# Side-chain preferences of a minibinder against a chitin-binding type-3 domain-containing protein

The target is a chitin-binding type-3 domain-containing protein, or possibly one domain of it.

Target sequence: MGKWLDGARAVRAAMDLAGAQLNDAVALDAMAIYPAWEIGKAYSVDDRVRHGEYLYRVVQAHTSQADWTPDSTPALWVKVSVDEWPEFVQPTGAHDAYNTGDKVTYNGSRYVCTMDANVYAPDVSGWEKQ

The site is a largely helical surface near the start of this chain, rich in alanine and other nonpolar residues, with charged side chains at either end. An 87-residue minibinder meets it with two helices and their neighbouring loops.

Starting binder sequence: SKRTSKEVLIMLANNMLDTLMEALKGMLDWSVEEVKQLLKYAEQKFKKGYIKPFGVTKKEEKEVLKAFRKKAKEVLEEWKKAKKANQ

The predicted pose of the binder on its target:
Amino acid sequence: MGKWLDGARAVRAAMDLAGAQLNDAVALDAMAIYPAWEIGKAYSVDDRVRHGEYLYRVVQAHTSQADWTPDSTPALWVKVSVDEWPEFVQPTGAHDAYNTGDKVTYNGSRYVCTMDANVYAPDVSGWEKQ
Amino acid sequence: SKRTSKEVLIMLANNMLDTLMEALKGMLDWSVEEVKQLLKYAEQKFKKGYIKPFGVTKKEEKEVLKAFRKKAKEVLEEWKKAKKANQ
């Protein structure tokens, strides 16, 4: 087995990992390095792809299908965003509850969470409208 | 604030070369010349795989490659130390 082939494989692996190590904020500044979404490709959790004008991240491992586009399939993909005021997501329990200081957008308005372990929507309890 | 293309490319170079340094710890039986050639190969792949997609200016490309080469020299020197310590 040639030593050069082992080295070339190491370089390829290092290139593949360099982009994977970028956090979402940096990845948005470097979208050009990520592959376009492809039909029929096996995706792993946290893979990132370009689709349309956005970068998407895989949230559930799957093999892509034409009807499961990143922009239409929130069970499989999340849009990569550094939004200071992300869209409110209704908590299902303590593991995804909001805490004091958390920020969301809800029904076109911005809210700041005012209590820990908050599972309420911004129009119910524990939020301060800005 | 948004990072410039040059700043992101330098981050990518550092990530790539740090990963490659870890792989080189398994290649202590290589010659210095072979590792130099591999680092030049890595530079060519970085240019094609990361610099080209960004479409940066020639000036920016020169600056990024200078930073890549500086880091690659540091990797070579670290590898040499590891090779000597393993004797």
């Amino acid at each position: 087995m040639g030593k050069w082939l082992d080295g070339a494989r190491a370089v390829r692996a290092a290139m593949d990992l360099a982009g994977a190590q970028l956090n979402d904020a940096v990845a948005l500044d470097a979208m050009a390095i990520y592959p376009a979404w492809e039909i029929g490709k096996a995706y792993s959790v946290d893979d990132r792809v370009r689709h349309g004008e956005y970068l998407y991240r895989v949230v559930q491992a799957h093999t892509s299908q034409a009807d499961w586009t990143p922009d239409s399939t929130p069970a499989l993909w999340v849009k990569v965003s550094v939004d200071e005021w992300p869209e409110f997501v209704q908590p299902t329990g303590a593991h995804d509850a909001y805490n004091t200081g958390d920020k969301v957008t809800y029904n076109g308005s911005r809210y700041v969470c005012t209590m820990d372990a908050n599972v309420y929507a911004p129009d119910v309890s524990g939020w301060e409208k800005q | 604030s948004k990072r410039t293309s040059k700043e992101v490319l330098i981050m990518l170079a550092n990530n790539m070369l740090d990963t490659l340094m870890e792989a080189l710890k398994g290649m202590l039986d290589w010659s210095v010349e072979e590792v130099k050639q591999l680092l030049k190969y890595a530079e060519q792949k970085f240019k094609k795989g990361y610099i080209k997609p960004f479409g940066v200016t020639k000036k920016e490309e020169k600056e990024v490659l200078k930073a890549f080469r500086k880091k690659a020299k540091e990797v070579l020197e670290e590898w040499k130390k590891a090779k000597k310590a393993n004797q």

All structures and binding effects described here are computed, and none is measured. Each mutant carries substitutions in the binder and is compared with the template, the best design up to that point.

## The leading loop and the second helix

The first mutant, R3E with K45R, shows no predicted change in binding from the template. Binder Arg3, in the leading loop, rests against target Val26 and forms a salt bridge and a backbone hydrogen bond with target Asp29. Glutamate only grazes these residues. In helix 2, Arg45 keeps the contact with target Val11 and adds target Met15, which may offset the loss. Neither substitution is kept.

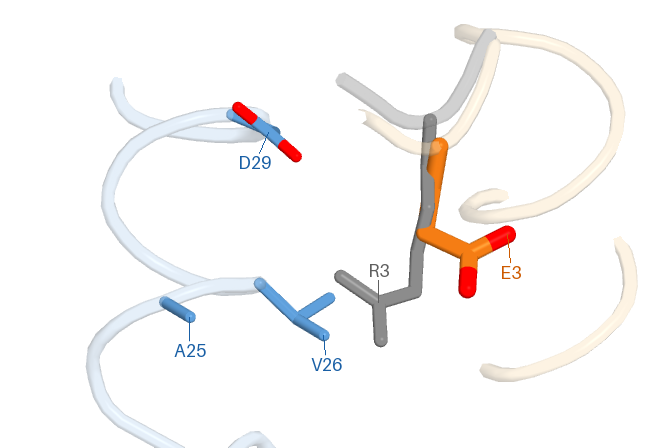
R3E beside target Ala25, Val26 and Asp29, with the old side chain in gray, the new one in orange and the target's residues in blue. Dashes in these pictures mark polar contacts in a single prediction; the text goes by what most predictions agree on, which may be fewer bonds.

Introducing R3H and Y50F is predicted to raise binding. Binder His3 keeps the loop's packing and backbone hydrogen bond, and exchanges the salt bridge to target Asp29 for a hydrogen bond. In helix 2, Phe50 gives up tyrosine's hydrogen bonds to the backbone of target Met15 and Gly19 but still lies against target Met15, Ala18 and Ile33. A plain ring may suit this nonpolar patch, although the two effects are not separated. Both substitutions enter the template.

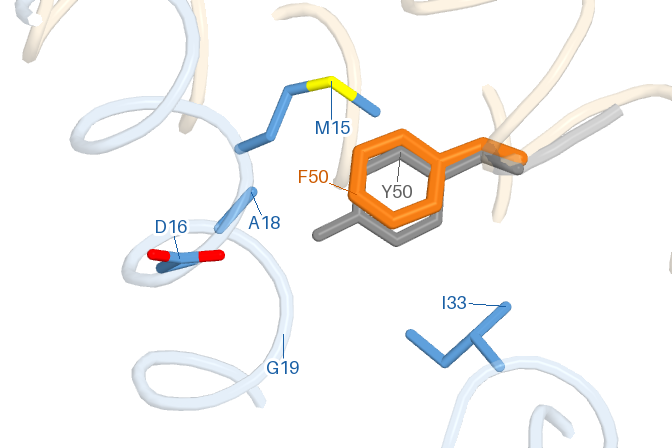
Y50F among target Met15, Ala18, Gly19 and Ile33.

The expected consequence of Q37I with L38V is preserved binding. In binder helix 2, Ile37 settles against target Trp4, which the template's glutamine only brushes. The shorter Val38 retains target Gly7 but loses leucine's reach to target Trp4 and Val11, and binder Trp30 parts from target Trp4 and Gly7. Gains and losses may balance, and the template is unchanged.

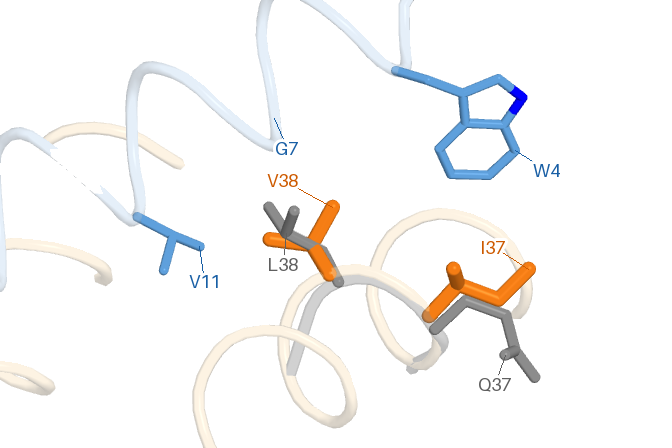
Q37I and L38V near target Trp4, Gly7 and Val11, with the old binder laid onto the new pose.

For E34Q, modelled binding is level with the template. Removing the charge from binder Glu34, in helix 2, breaks its salt bridge with target Lys3. The binder's own Asp29 pairs with that lysine instead, which plausibly explains the tolerance. Glu34 stays.

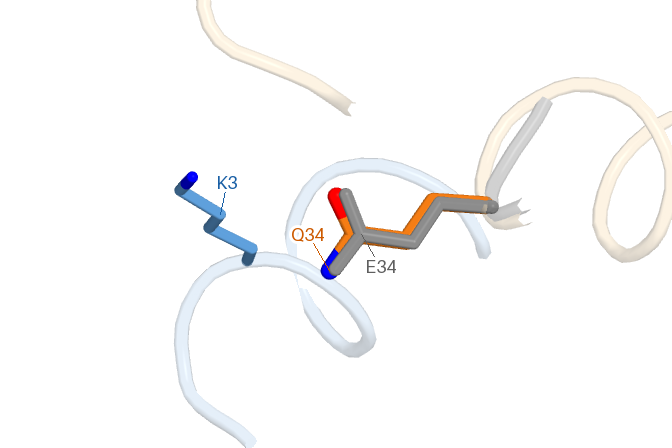
E34Q next to target Lys3.

## The paired helices and the loop between them

Introducing M16E and T19M is expected to leave binding intact. Both positions lie in binder helix 1. Glu16 touches target Ala14 and Met15 as methionine does, presumably through the nonpolar stem of its side chain. Met19 keeps threonine's contact with target Ala14 and extends to target Leu17. The added reach brings no net predicted benefit, and the pair is set aside.

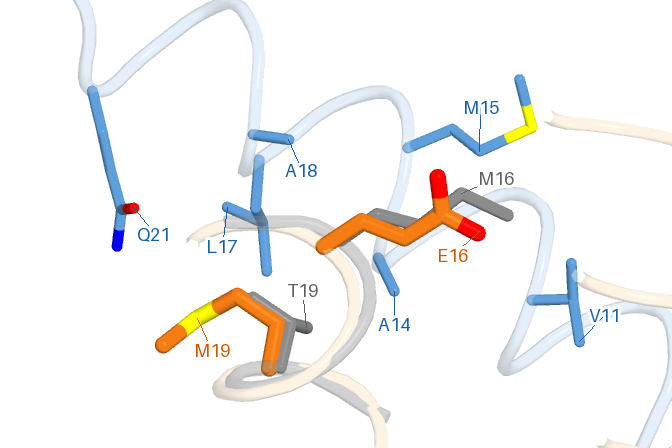
M16E and T19M facing target Ala14, Met15 and Leu17.

The computed consequence of Y41M is unchanged binding. Binder Tyr41, in helix 2, covers target Trp4, Ala8 and Val11, and methionine covers the same residues. This surface appears to accept a flexible nonpolar chain as readily as a ring. The template keeps tyrosine.

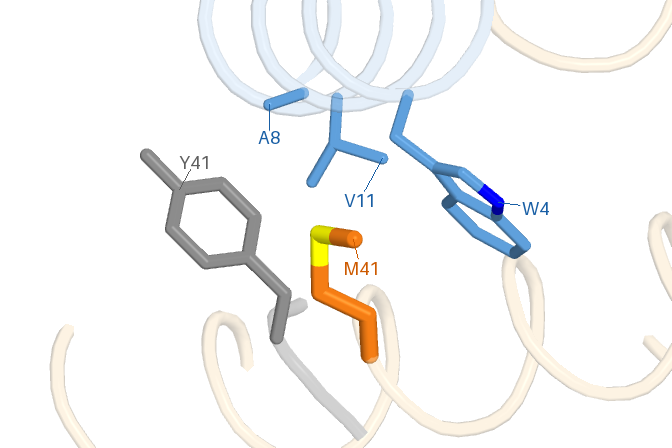
Y41M against target Trp4, Ala8 and Val11.

With N15L and K45E, predicted binding is about that of the template. Binder Asn15, in helix 1, forms a hydrogen bond to the backbone of target Ala18. Leucine cannot, though it still sits against target Ala18 and Gln21. In helix 2, Glu45 retains lysine's contact with target Val11 and loses target Met15. Neither the hydrogen bond nor the positive charge seems essential, and the template stands.

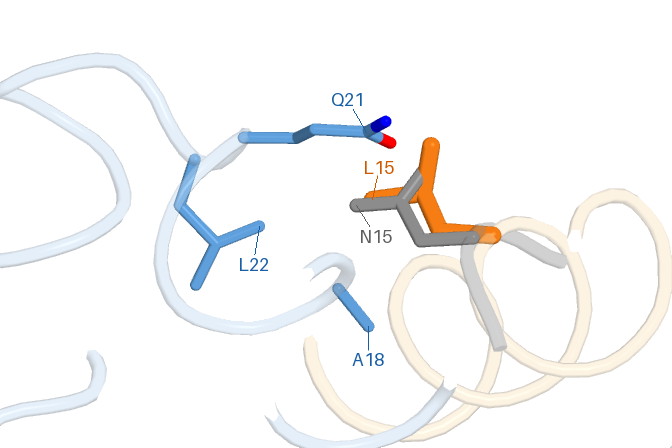
N15L beside target Ala18, Gln21 and Leu22.

Introducing V8M and M16V is predicted to lower binding. In binder helix 1, Val8 fits against target Val26, whereas the longer methionine makes only glancing contact. Binder His3 also loses its packing against target Val26 and its hydrogen bonds to target Asp29. Val16 still meets target Ala14 and Met15. Disturbance of the loop by Met8 is a reasonable inference, but the smaller side chain at position 16 may contribute. Both are discarded.

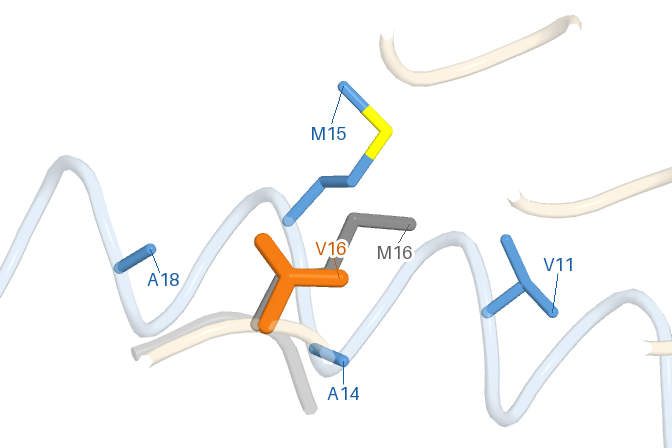
M16V near target Val11, Ala14, Met15 and Ala18.

The modelled result of N15L with W30I is preserved binding. Binder Leu15 again keeps its packing without the hydrogen bond to target Ala18. In the connecting loop, Trp30 spans target Lys3, Trp4 and Gly7, while isoleucine reaches only the lysine. Neighbours may compensate, since binder Met27 now touches target Gly7 and binder Asp29 takes over Glu34's salt bridge to target Lys3. The mutant is not carried forward.

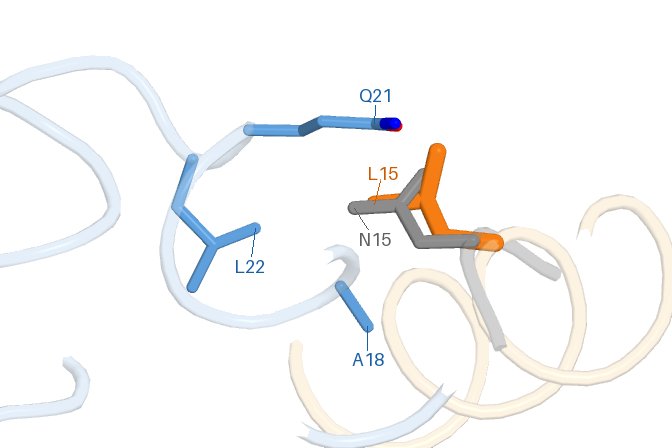
N15L with target Ala18, Gln21 and Leu22.

## The middle of the site and its flanks

For T19N with L20I, predicted binding improves on the template. In binder helix 1, Thr19 simply touches target Ala14. Asparagine keeps this contact, reaches target Leu17, and forms hydrogen bonds to the backbone of target Ala14 and to target Gln21. At binder position 20, packing shifts from target Ala10 and Val11 to Ala14. An amide that finds polar partners is a plausible source of the gain, although Ile20 may share in it. Both substitutions join the template.

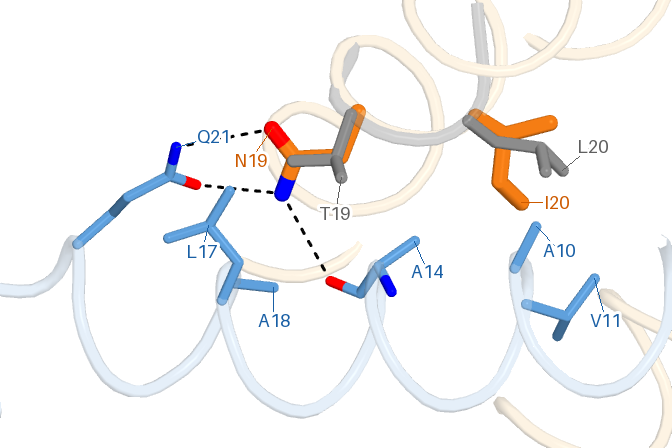
T19N and L20I along target Ala10, Val11, Ala14, Leu17 and Gln21.

Introducing H3R and N19M is expected to lower binding. Binder Met19 still contacts target Ala14 and Leu17 but lacks asparagine's hydrogen bonds. In the leading loop, Arg3 replaces histidine's hydrogen bonds to target Asp29 with a salt bridge and bonds to the backbone of target Ala25. The result fits a useful polar role for binder Asn19 without isolating it. His3 and Asn19 remain.

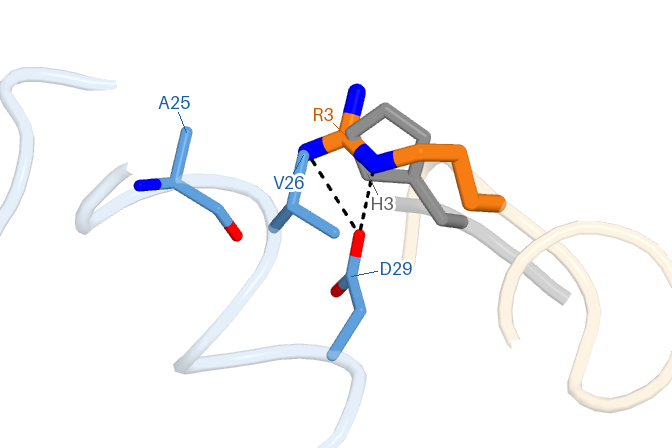
H3R near target Ala25, Val26 and Asp29, with the old binder laid onto the new pose.

The predicted consequence of I20M with F50W is weakened binding. Binder Met20 adds target Val11 to the existing contact with Ala14, and Trp50 meets target Met15, Ala18 and Ile33 just as phenylalanine does. Binder Pro53, however, loses touch with target Ala32. The larger ring may displace this stretch of helix 2, though either substitution could be responsible. Neither is retained.

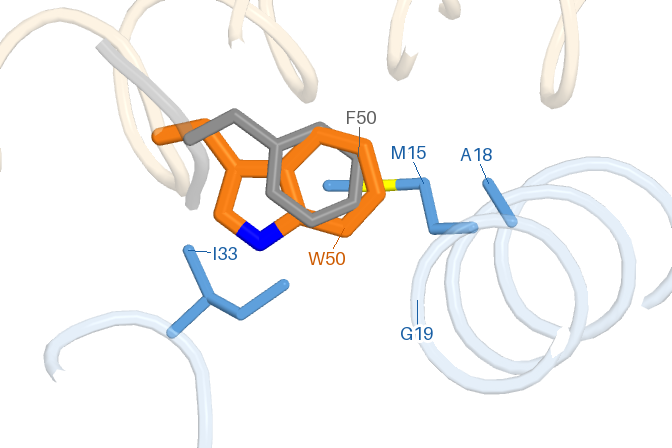
F50W among target Met15, Ala18, Gly19 and Ile33.

With S1F and L12A, computed binding falls far below that of the template. The binder's first residue scarcely reaches target Asp29, whether serine or phenylalanine. Binder Leu12, in helix 1, nestles among target Ala18, Leu22 and Ile33, whereas alanine only skims the first two. An unfilled hydrophobic space is the likeliest explanation, although L12A is not examined alone. The template is kept.

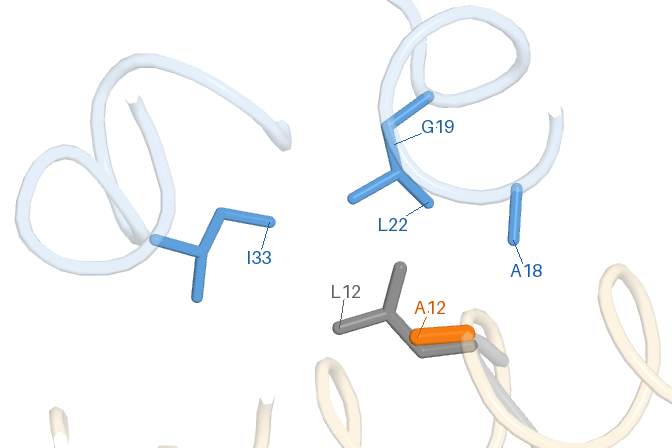
L12A facing target Ala18, Gly19, Leu22 and Ile33.

## The aromatic positions and the loops

Introducing D29S and Y41F is predicted to leave binding intact. Binder position 29, in the connecting loop, makes only marginal contact with target Lys3 before and after. Binder Phe41 covers target Trp4, Ala8 and Val11 as tyrosine does, suggesting that the hydroxyl adds little. The pair is not adopted.

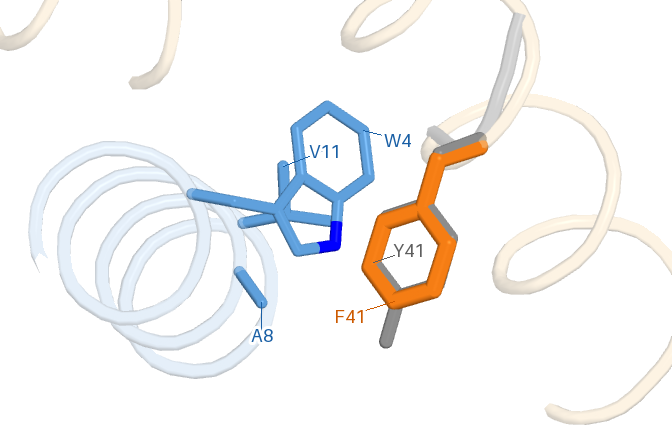
Y41F against target Trp4, Ala8 and Val11.

The modelled consequence of F54L is strengthened binding. In binder helix 2, leucine touches target Ala30 and Ile33, as does the phenylalanine it replaces, and binder Val8 gains contact with target Ala30. Here the effect belongs to a single substitution. The smaller side chain may let the two helices seat more closely on this patch. Leu54 enters the template.

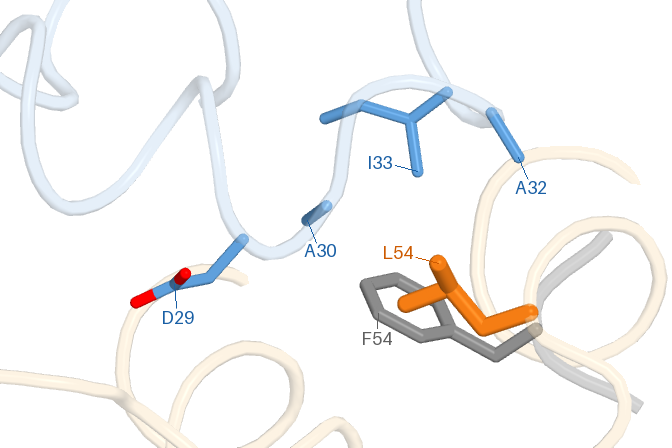
F54L beside target Asp29, Ala30, Ala32 and Ile33.

For Y41L, expected binding matches the template. Binder Leu41 keeps tyrosine's contacts with target Trp4 and Ala8 but no longer reaches Val11. Together with the methionine and phenylalanine mutants, this points to a position that tolerates varied nonpolar shapes. Tyr41 is left in place.

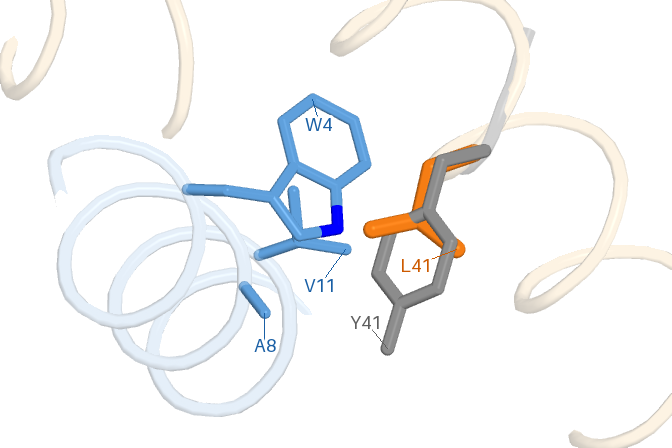
Y41L near target Trp4, Ala8 and Val11.

Introducing H3R and W30F is computed to leave binding about the same. Binder Arg3 retains the packing against target Val26 and Asp29 and the backbone hydrogen bond, losing histidine's additional bond to that aspartate. Binder Phe30 keeps target Lys3 and Gly7 but loses Trp4. The tolerance of arginine here suggests that N19M accounts for the earlier predicted decline with H3R. The template does not change.

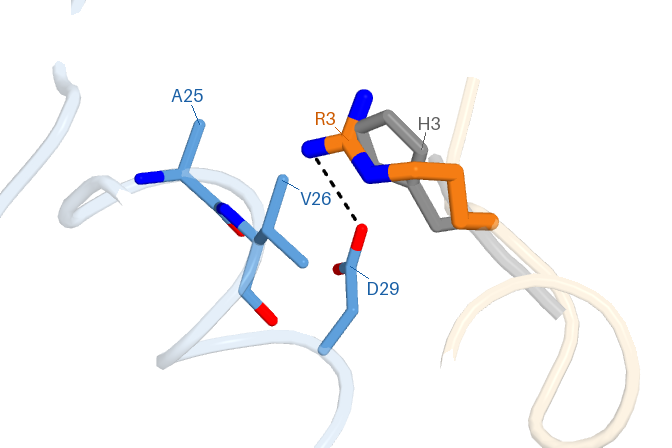
H3R alongside target Ala25, Val26 and Asp29.

## The interface as a whole

The best design carries R3H, T19N, L20I, Y50F and F54L, and its predicted binding is far better than that of the starting binder.

Final binder sequence: SKHTSKEVLIMLANNMLDNIMEALKGMLDWSVEEVKQLLKYAEQKFKKGFIKPLGVTKKEEKEVLKAFRKKAKEVLEEWKKAKKANQ

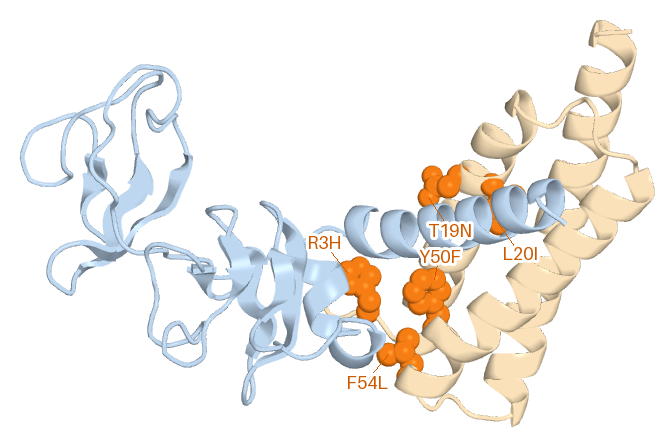
The whole final complex, with the target in pale blue, the binder in pale orange and the side chains that differ from the start as orange spheres.

The predictions favor a closely fitted nonpolar core over target Met15, Ala18, Leu22, Ala30 and Ile33, supplied by binder Leu12, Phe50 and Leu54, with a compact Val8 against target Val26. Beside this core they favor binder Asn19, whose amide can bond to the target backbone and target Gln21, accompanied by Ile20. Only the preference at position 54 rests on a single substitution, and the rest are inferred from pairs.

The remaining positions appear more permissive. Binder His3 engages target Asp29, but a salt bridge there seems unnecessary. Binder position 41 accepts several sizeable nonpolar side chains, and positions 15, 30, 34, 37, 38 and 45 tolerate the replacements examined.

The predictions disfavor mutants that enlarge binder Val8 to methionine or Phe50 to tryptophan, replace the amide of Asn19 with a nonpolar chain, or keep phenylalanine at position 54. The largest predicted loss accompanies alanine at position 12, making leucine there the first side chain to preserve.